Side-chain swaps in a minibinder against a Lon N-terminal domain-containing protein

The target is a Lon N-terminal domain-containing protein from Verrucomicrobiota.

Target sequence: MDIAMSSEIEIPAEVPVMTLNETVLFPQAMMPLYIFEPRYRQMLADVLSAARIFAVAAVDTRQEEAEVLETPHSIAGVGVVRACKQNPDGTSNLILQGLARVHFEEIVAEEPYRRARISQILSKSDGSVQSLSAIQPTLISLVQTQMRLGAPIPKEVLQFLSNVKEPENVLDLAIYTLCSSSKLKQQLLETRGILERFDQFERYLGSQIEQLKLDRMLKGGLDDEHLGNN

Starting binder sequence: MDWFVMEYPKDGSSPQIRKLDSKESKLGDPSTPWNSDTGVKINLLQYELPDGTIVIILGIQTDDEETKQNILEIVNDLVKEQL

Predicted complex (target, then binder):
Amino acid sequence: MDIAMSSEIEIPAEVPVMTLNETVLFPQAMMPLYIFEPRYRQMLADVLSAARIFAVAAVDTRQEEAEVLETPHSIAGVGVVRACKQNPDGTSNLILQGLARVHFEEIVAEEPYRRARISQILSKSDGSVQSLSAIQPTLISLVQTQMRLGAPIPKEVLQFLSNVKEPENVLDLAIYTLCSSSKLKQQLLETRGILERFDQFERYLGSQIEQLKLDRMLKGGLDDEHLGNN
Amino acid sequence: MDWFVMEYPKDGSSPQIRKLDSKESKLGDPSTPWNSDTGVKINLLQYELPDGTIVIILGIQTDDEETKQNILEIVNDLVKEQL
Repeated sequence: MDIAMSSEIEIPAEVPVMTLNETVLFPQAMMPLYIFEPRYRQMLADVLSAARIFAVAAVDTRQEEAEVLETPHSIAGVGVVRACKQNPDGTSNLILQGLARVHFEEIVAEEPYRRARISQILSKSDGSVQSLSAIQPTLISLVQTQMRLGAPIPKEVLQFLSNVKEPENVLDLAIYTLCSSSKLKQQLLETRGILERFDQFERYLGSQIEQLKLDRMLKGGLDDEHLGNN
Repeated sequence: MDWFVMEYPKDGSSPQIRKLDSKESKLGDPSTPWNSDTGVKINLLQYELPDGTIVIILGIQTDDEETKQNILEIVNDLVKEQL
């Protein structure tokens, strides 16, 4: 149901590009944005009178040049404006919802704002039905373990993840919500195989869990009656 | 990062906003996907309860209490617009 509804939205062959530091948009994710720069205020005005669609791309820090606006990663998320409010000073606040992964085939303009010709990247079902359907319960179990070990994750996040119906969607939303590394988020956005993406994210969550276990052991030792001997 | 739950009843009554109780500021807060040059991080999640109530989970990471309150008001207004 949700996948079929999302595939009905037509994504234009050319979209505006907003390039941001350490910001990665995933399909289905809800991203609040504050639009204050003159270029992006113009972009937003144009977008709102057209398809209401633009891409959000992370800055590719491997491509530092003094005279050029920050170069985007070539793989990004494209989203649709769900709500937008303009402030009296001409800035705006909006909610963008991720629709799809895209590849920038060509940057076709830089002025007045960046625009790219794009192609949509489709994920690969690179596993059995059993392997893919295990993604959601496995993610939930890993998050529950983090919470038991003291991670400050609201229990409502579990309710949210439990209500996502498709394995790829629950995976992408979990990455968006729980991954603290923008570099890893970009890497996972670029990973087309759904199981491969999950395996990488599972390893990340596993490392977070091991760190939490170590922290609890050290805190437990410090709470020992013999704290002065350490 | 501070977490808020915002509940929007289907009957149109005033939304309820509460800050989640986070005992001991946890260092491993989930990262927000929004990151601008301002350093503000925001995470927004939405789901629906069986009675039709829309629930928003909002995480905000900023050092400034006035900015936090402004973000809460802006998100509240924007969520009402899309609902």

All structures and outcomes here are computed predictions, not measurements, and real binding may differ.

1. The first design puts phenylalanine in place of the binder's Arg18 and aspartate in place of Glu24. It ranks about level with its parent, the starting binder, which is kept. Position 18, on the second strand, gives up a salt bridge to target Glu156, while Asp24, in a loop, only grazes target Pro152 and Ile153. Elsewhere, binder Thr32 gains a hydrogen bond to target Tyr176 and binder Asn43 loses one to the backbone of target Thr177, so gains and losses may offset each other.

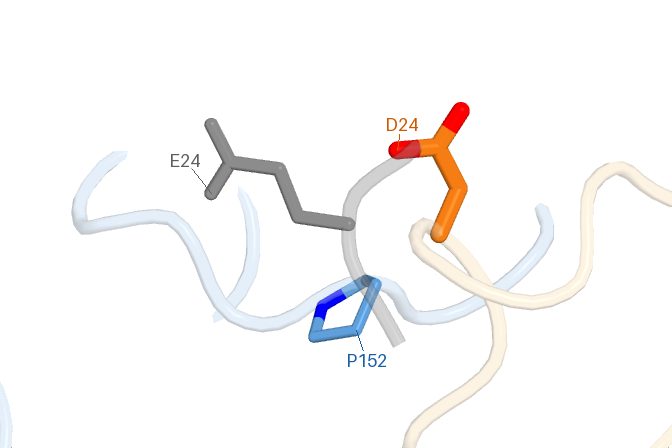
Aspartate in place of Glu24 near target Pro152, with the old side chain gray, the new one orange and target residues blue, as in all the close-ups. Dashes in these pictures mark polar contacts in a single prediction; the text counts only contacts that most of the models share.

2. With aspartate in place of Leu44 and valine in place of Ile57, the modelled interface deteriorates sharply, and both swaps are dropped. In the parent, these strand residues lie against the target, Leu44 on Met30 and Pro32, and Ile57 on Glu156. The new design cannot be placed reliably on the target. A charge on a nonpolar patch is a plausible cause, but the two swaps cannot be separated.

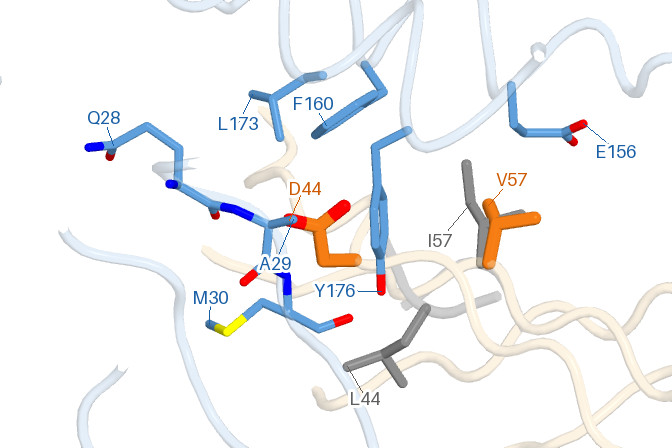
Aspartate in place of Leu44 and valine in place of Ile57, laid onto the parent's pose near target Met30, Glu156 and Phe160.

3. Glutamate in place of the binder's Pro30 leaves the ranking essentially unchanged. The loop proline has no consistent partner, whereas glutamate reaches target Ser180. This polar contact appears to add little, and the parent stays.

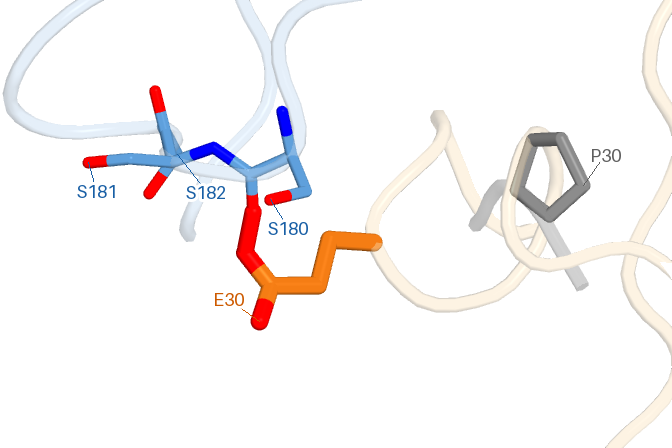
Glutamate in place of Pro30, with target Ser180, Ser181 and Ser182.

4. Glycine in place of Leu44 gives a much poorer predicted binder and is discarded. Without a side chain, the position loses its hold on target Met30 and Pro32, merely brushing Met30 and Tyr176. The binder shifts, bringing its Leu27 against target Pro154 and Val157 but losing contacts made by its Asn43 and Glu81. This single swap suggests that leucine's nonpolar bulk helps seat the third strand, although glycine may also loosen the strand itself.

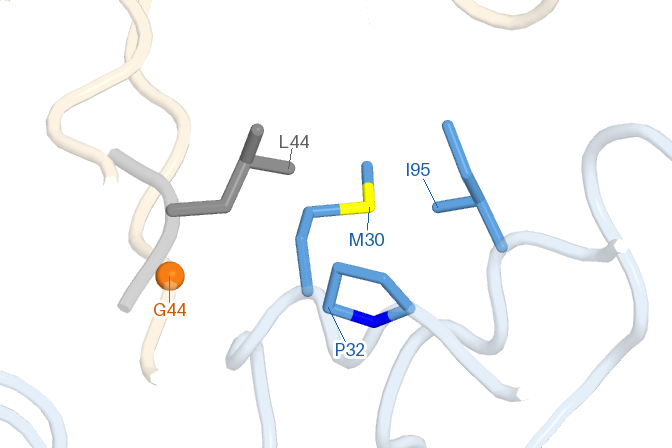
Glycine in place of Leu44, with target Met30, Pro32 and Ile95.

5. Tyrosine in place of Pro30 makes no appreciable difference to the ranking. Where proline has no regular contact, the ring skims target Tyr176, Thr177, Cys179 and Lys185, and binder Asn43 loses its hydrogen bond to the Thr177 backbone. Such light contacts seem to offer no net benefit, and the starting binder remains the parent.

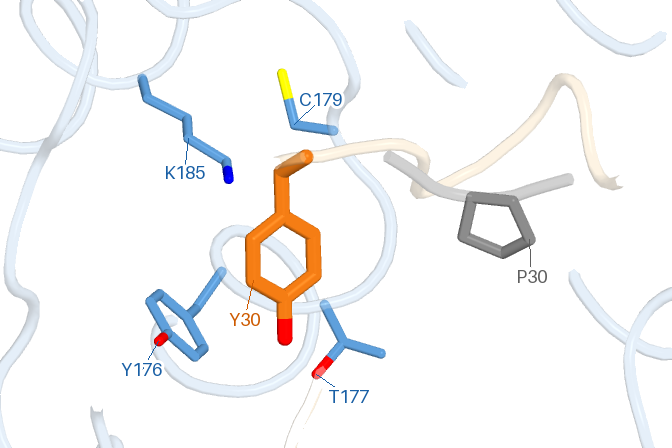
Tyrosine in place of Pro30, with target Tyr176, Thr177, Cys179 and Lys185.

6. With isoleucine in place of the binder's Thr32, the modelled interface improves. Threonine at this loop position has no lasting contact, but isoleucine rests against target Met31. Both side chains branch close to the backbone, so the gain probably comes from exchanging a hydroxyl for more hydrocarbon beside a nonpolar target strand. This design becomes the parent.

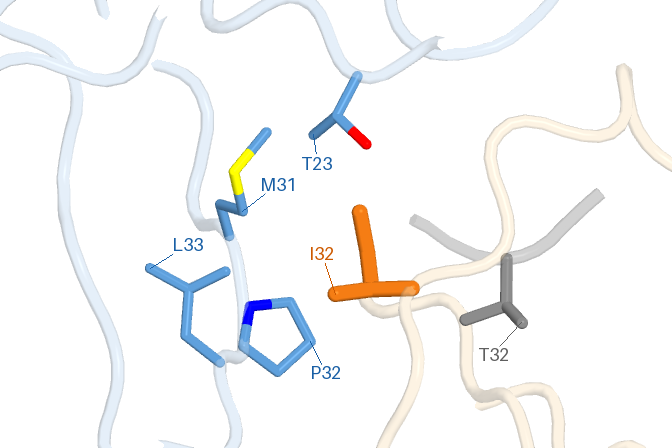
Isoleucine in place of Thr32, with target Thr23, Met31, Pro32 and Leu33.

7. Glutamine in place of Glu81, in the binder's helix, ranks much the same as the parent and is not retained. It keeps the contact with target Ala83 and adds a hydrogen bond to the backbone of target Cys84. Neither that bond nor the removal of the negative charge seems to matter much.

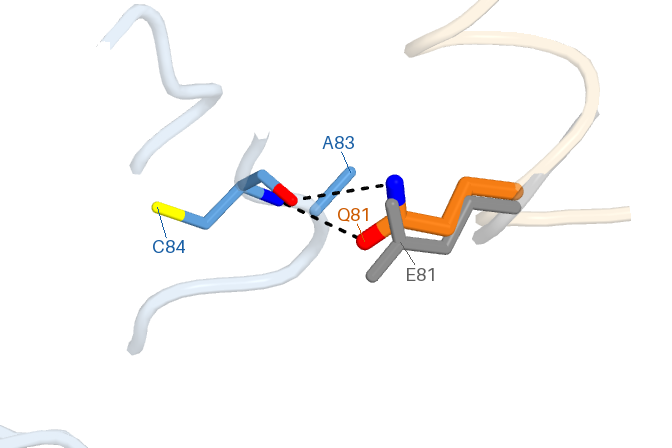
Glutamine in place of Glu81, with target Ala83 and Cys84.

8. Proline in place of Gln46 is expected to hurt severely, so the parent stands. Like glutamine, it meets target Met30, and it also reaches target Ile3. However, the binder moves, and its helix loses the contacts of Leu78 with target Leu94 and of Glu81 with target Ala83. Proline lacks a backbone hydrogen to donate and fits poorly within strands, so a distorted third strand is a likely explanation.

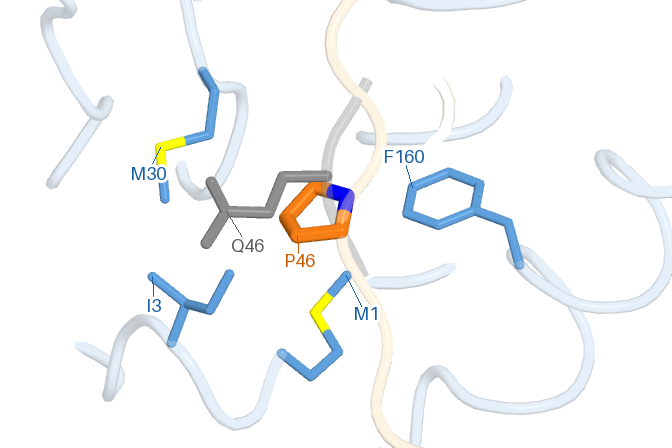
Proline in place of Gln46, with target Met1, Ile3, Met30 and Phe160.

9. Tyrosine in place of Pro30, now in the parent carrying Ile32, ranks lower and is set aside. The ring lies against target Thr177 and Lys185, where proline has no stable partner, and these added contacts do not explain the decline. The same swap is neutral in design 5, so its effect may depend on the rest of the loop.

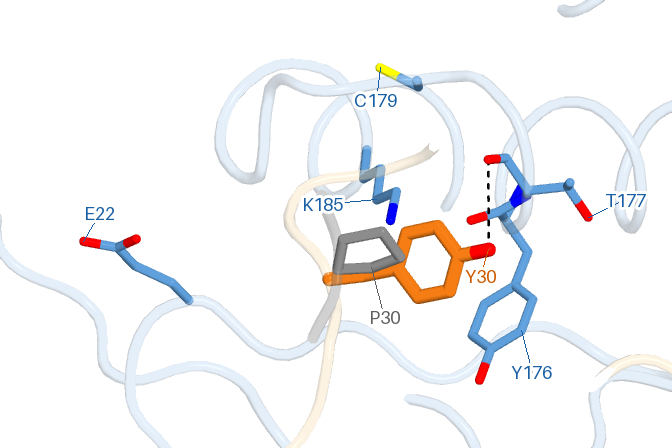
Tyrosine in place of Pro30, with target Glu22, Tyr176, Thr177, Cys179 and Lys185.

10. Serine in place of Asp29, together with aspartate in place of Ser36, yields a better predicted binder. Asp29 only skirts target Cys179 and Ser180, whereas Ser29 settles against target Tyr176 and forms a hydrogen bond with it, backbone to backbone. Position 36 exchanges a faint contact with target Phe36 for one with target Tyr34. Binder Pro30 now also meets Tyr176, and binder Ser25 takes over from Leu20 on target Pro154. A small, neutral residue at 29 may let the loop approach more closely, though neither swap is tested alone. Both pass into the new parent.

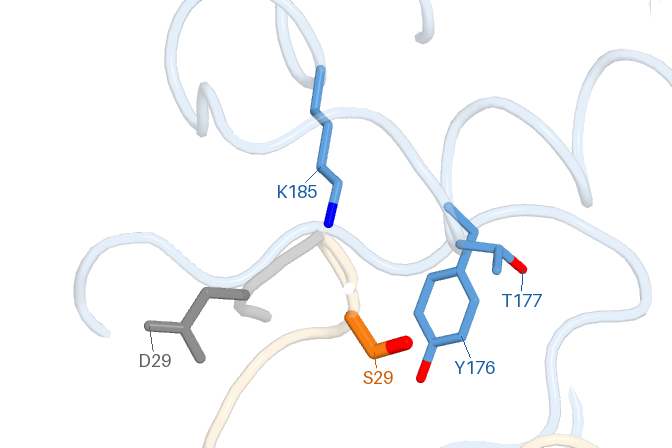
Serine in place of Asp29, with target Tyr176, Thr177 and Lys185.

11. Serine in place of Pro50 is expected to help, and it is carried forward. Proline at this loop position hardly reaches target Asn163, while serine, small and polar, forms a hydrogen bond with it. That bond may account for the gain, but other contacts change too. Binder Leu45 moves from target Phe160 to Tyr176, and binder Leu20 displaces Ser25 on target Pro154. The binder's Tyr47 loses its hydrogen bond to target Gln159, and its Arg18 comes near the similarly charged target Lys155.

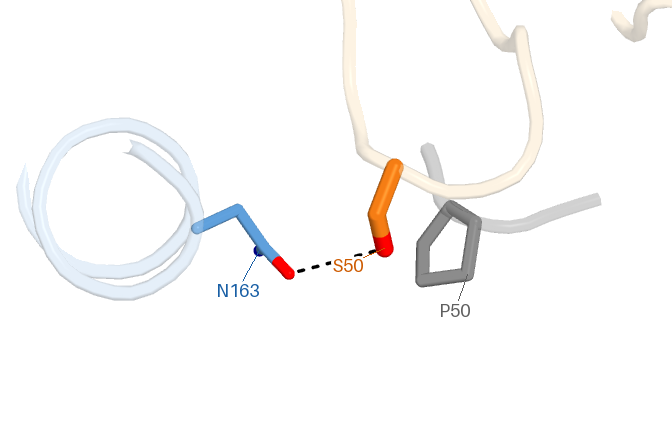
Serine in place of Pro50, with target Asn163.

12. A design with threonine in place of Ile32 and valine in place of Leu78 ranks far lower and is not kept. Ile32 lies against target Pro32 and Leu33, whereas threonine contacts Met31 and Pro32 and hydrogen-bonds to Tyr176. In the binder's helix, the shorter valine retains target Ala83, Asn93 and Ile95 but trades Cys84 for Leu94. The binder is displaced, and its Gly28 and Trp34 lose backbone hydrogen bonds to target Lys185 and Asn93, respectively. Design 6 suggests that losing isoleucine contributes, but the share due to valine is unknown.

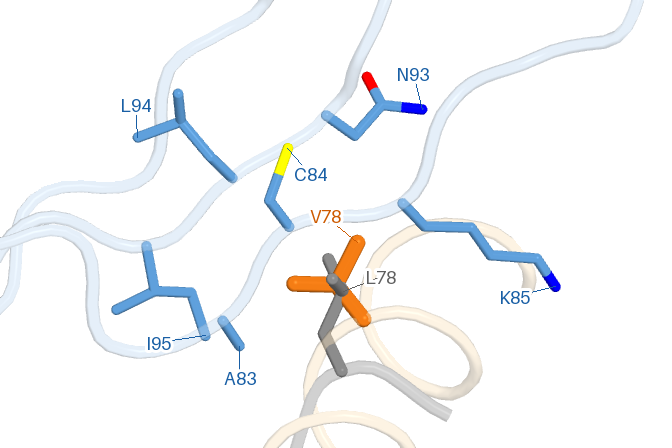
Valine in place of Leu78, with target Ala83, Cys84, Lys85, Asn93, Leu94 and Ile95.

13. When lysine stands in place of Leu44, the modelled interface deteriorates greatly, and the parent is retained. Lysine keeps leucine's contact with target Pro32 and extends to target Ile95, while binder Trp34 loses its backbone hydrogen bond to target Asn93. The charged tip probably suits these nonpolar neighbours poorly. Taken with the aspartate and glycine designs, this suggests that position 44 needs both bulk and hydrophobicity.

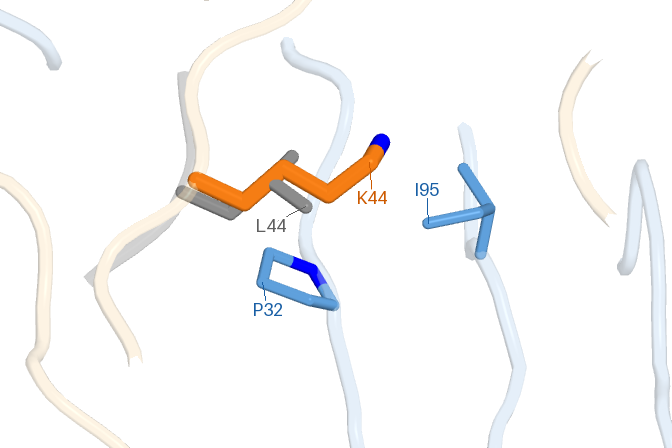
Lysine in place of Leu44, with target Pro32 and Ile95.

14. Asparagine in place of both Pro30 and Asp36 makes a far poorer predicted binder, and neither swap is adopted. Position 30 still meets target Tyr176, and position 36 exchanges a nearby like charge, target Asp89, for contact with target Phe36. These changes look harmless, but the binder's Lys26 and Gly28 lose backbone hydrogen bonds to target Pro152 and Lys185, respectively. Proline's rigidity may support the loop in this parent, although the swap at 36 could equally be responsible.

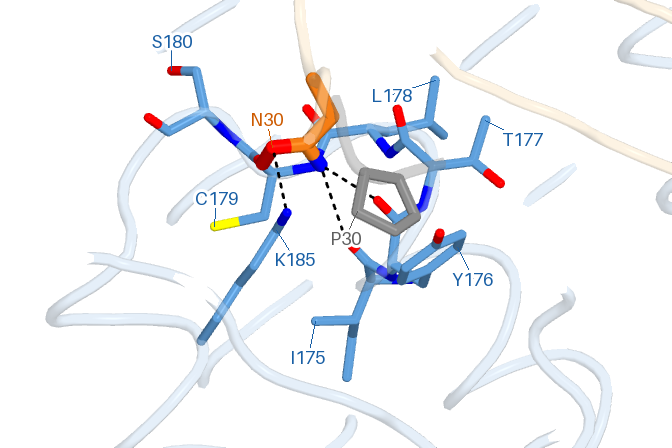
Asparagine in place of Pro30, with target Tyr176, Thr177, Lys185 and their neighbours.

15. Glutamine in place of Gly28, with lysine in place of Glu81, ranks lower, leaving the parent unchanged. Gln28 preserves the backbone pairing with target Thr177 and reaches target Cys179 and Ser180, but forfeits glycine's backbone hydrogen bond to target Lys185. Binder Lys26 also loses its bond to target Pro152. Lys81 gives up this parent's contact with target Ala83 and hydrogen bond to the Cys84 backbone, and only brushes Cys84 and Lys85. A crowded loop or a positive charge near Lys85 could each explain the result.

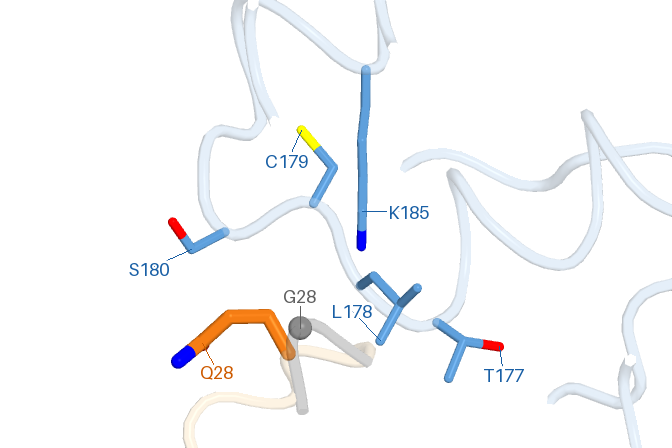
Glutamine in place of Gly28, with target Thr177, Leu178, Cys179, Ser180 and Lys185.

The best design overall is design 11, which carries Ser29, Ile32, Asp36 and Ser50. It ranks far above the starting binder, and its interface is predicted with confidence.

Final binder sequence: MDWFVMEYPKDGSSPQIRKLDSKESKLGSPSIPWNDDTGVKINLLQYELSDGTIVIILGIQTDDEETKQNILEIVNDLVKEQL

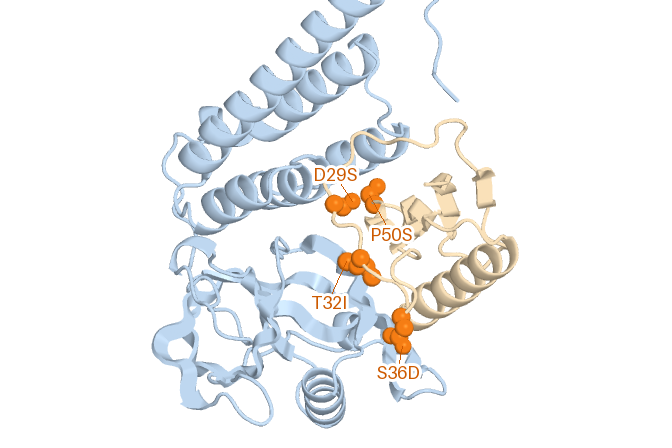
The final complex, with the target pale blue, the binder pale orange and side chains that differ from the start shown as orange spheres.

For this target, the predictions favor nonpolar side chains against the strand running from Met30 to Leu33, supplied by the binder's Ile32, Ile42 and Leu44. The binder's helix adds Leu78 against target Ala83, Cys84, Asn93 and Ile95, with glutamate or glutamine tolerated at 81. Polar contacts complete the modelled interface: a small hydrogen-bonding side chain at binder position 50 meets target Asn163, and the binder's Lys26 and Gly28 bond through their backbones to target Pro152, Thr177 and Lys185. Gly28, Ser29 and Pro30 are the preferred loop residues beside target Tyr176 and Thr177, though that evidence comes largely from paired swaps.

The predictions most clearly disfavor charge or a missing side chain at binder position 44 and proline at 46. Tyrosine at 30 brings no benefit, and the designs that lose the loop's backbone hydrogen bonds rank lower even when they gain contacts elsewhere.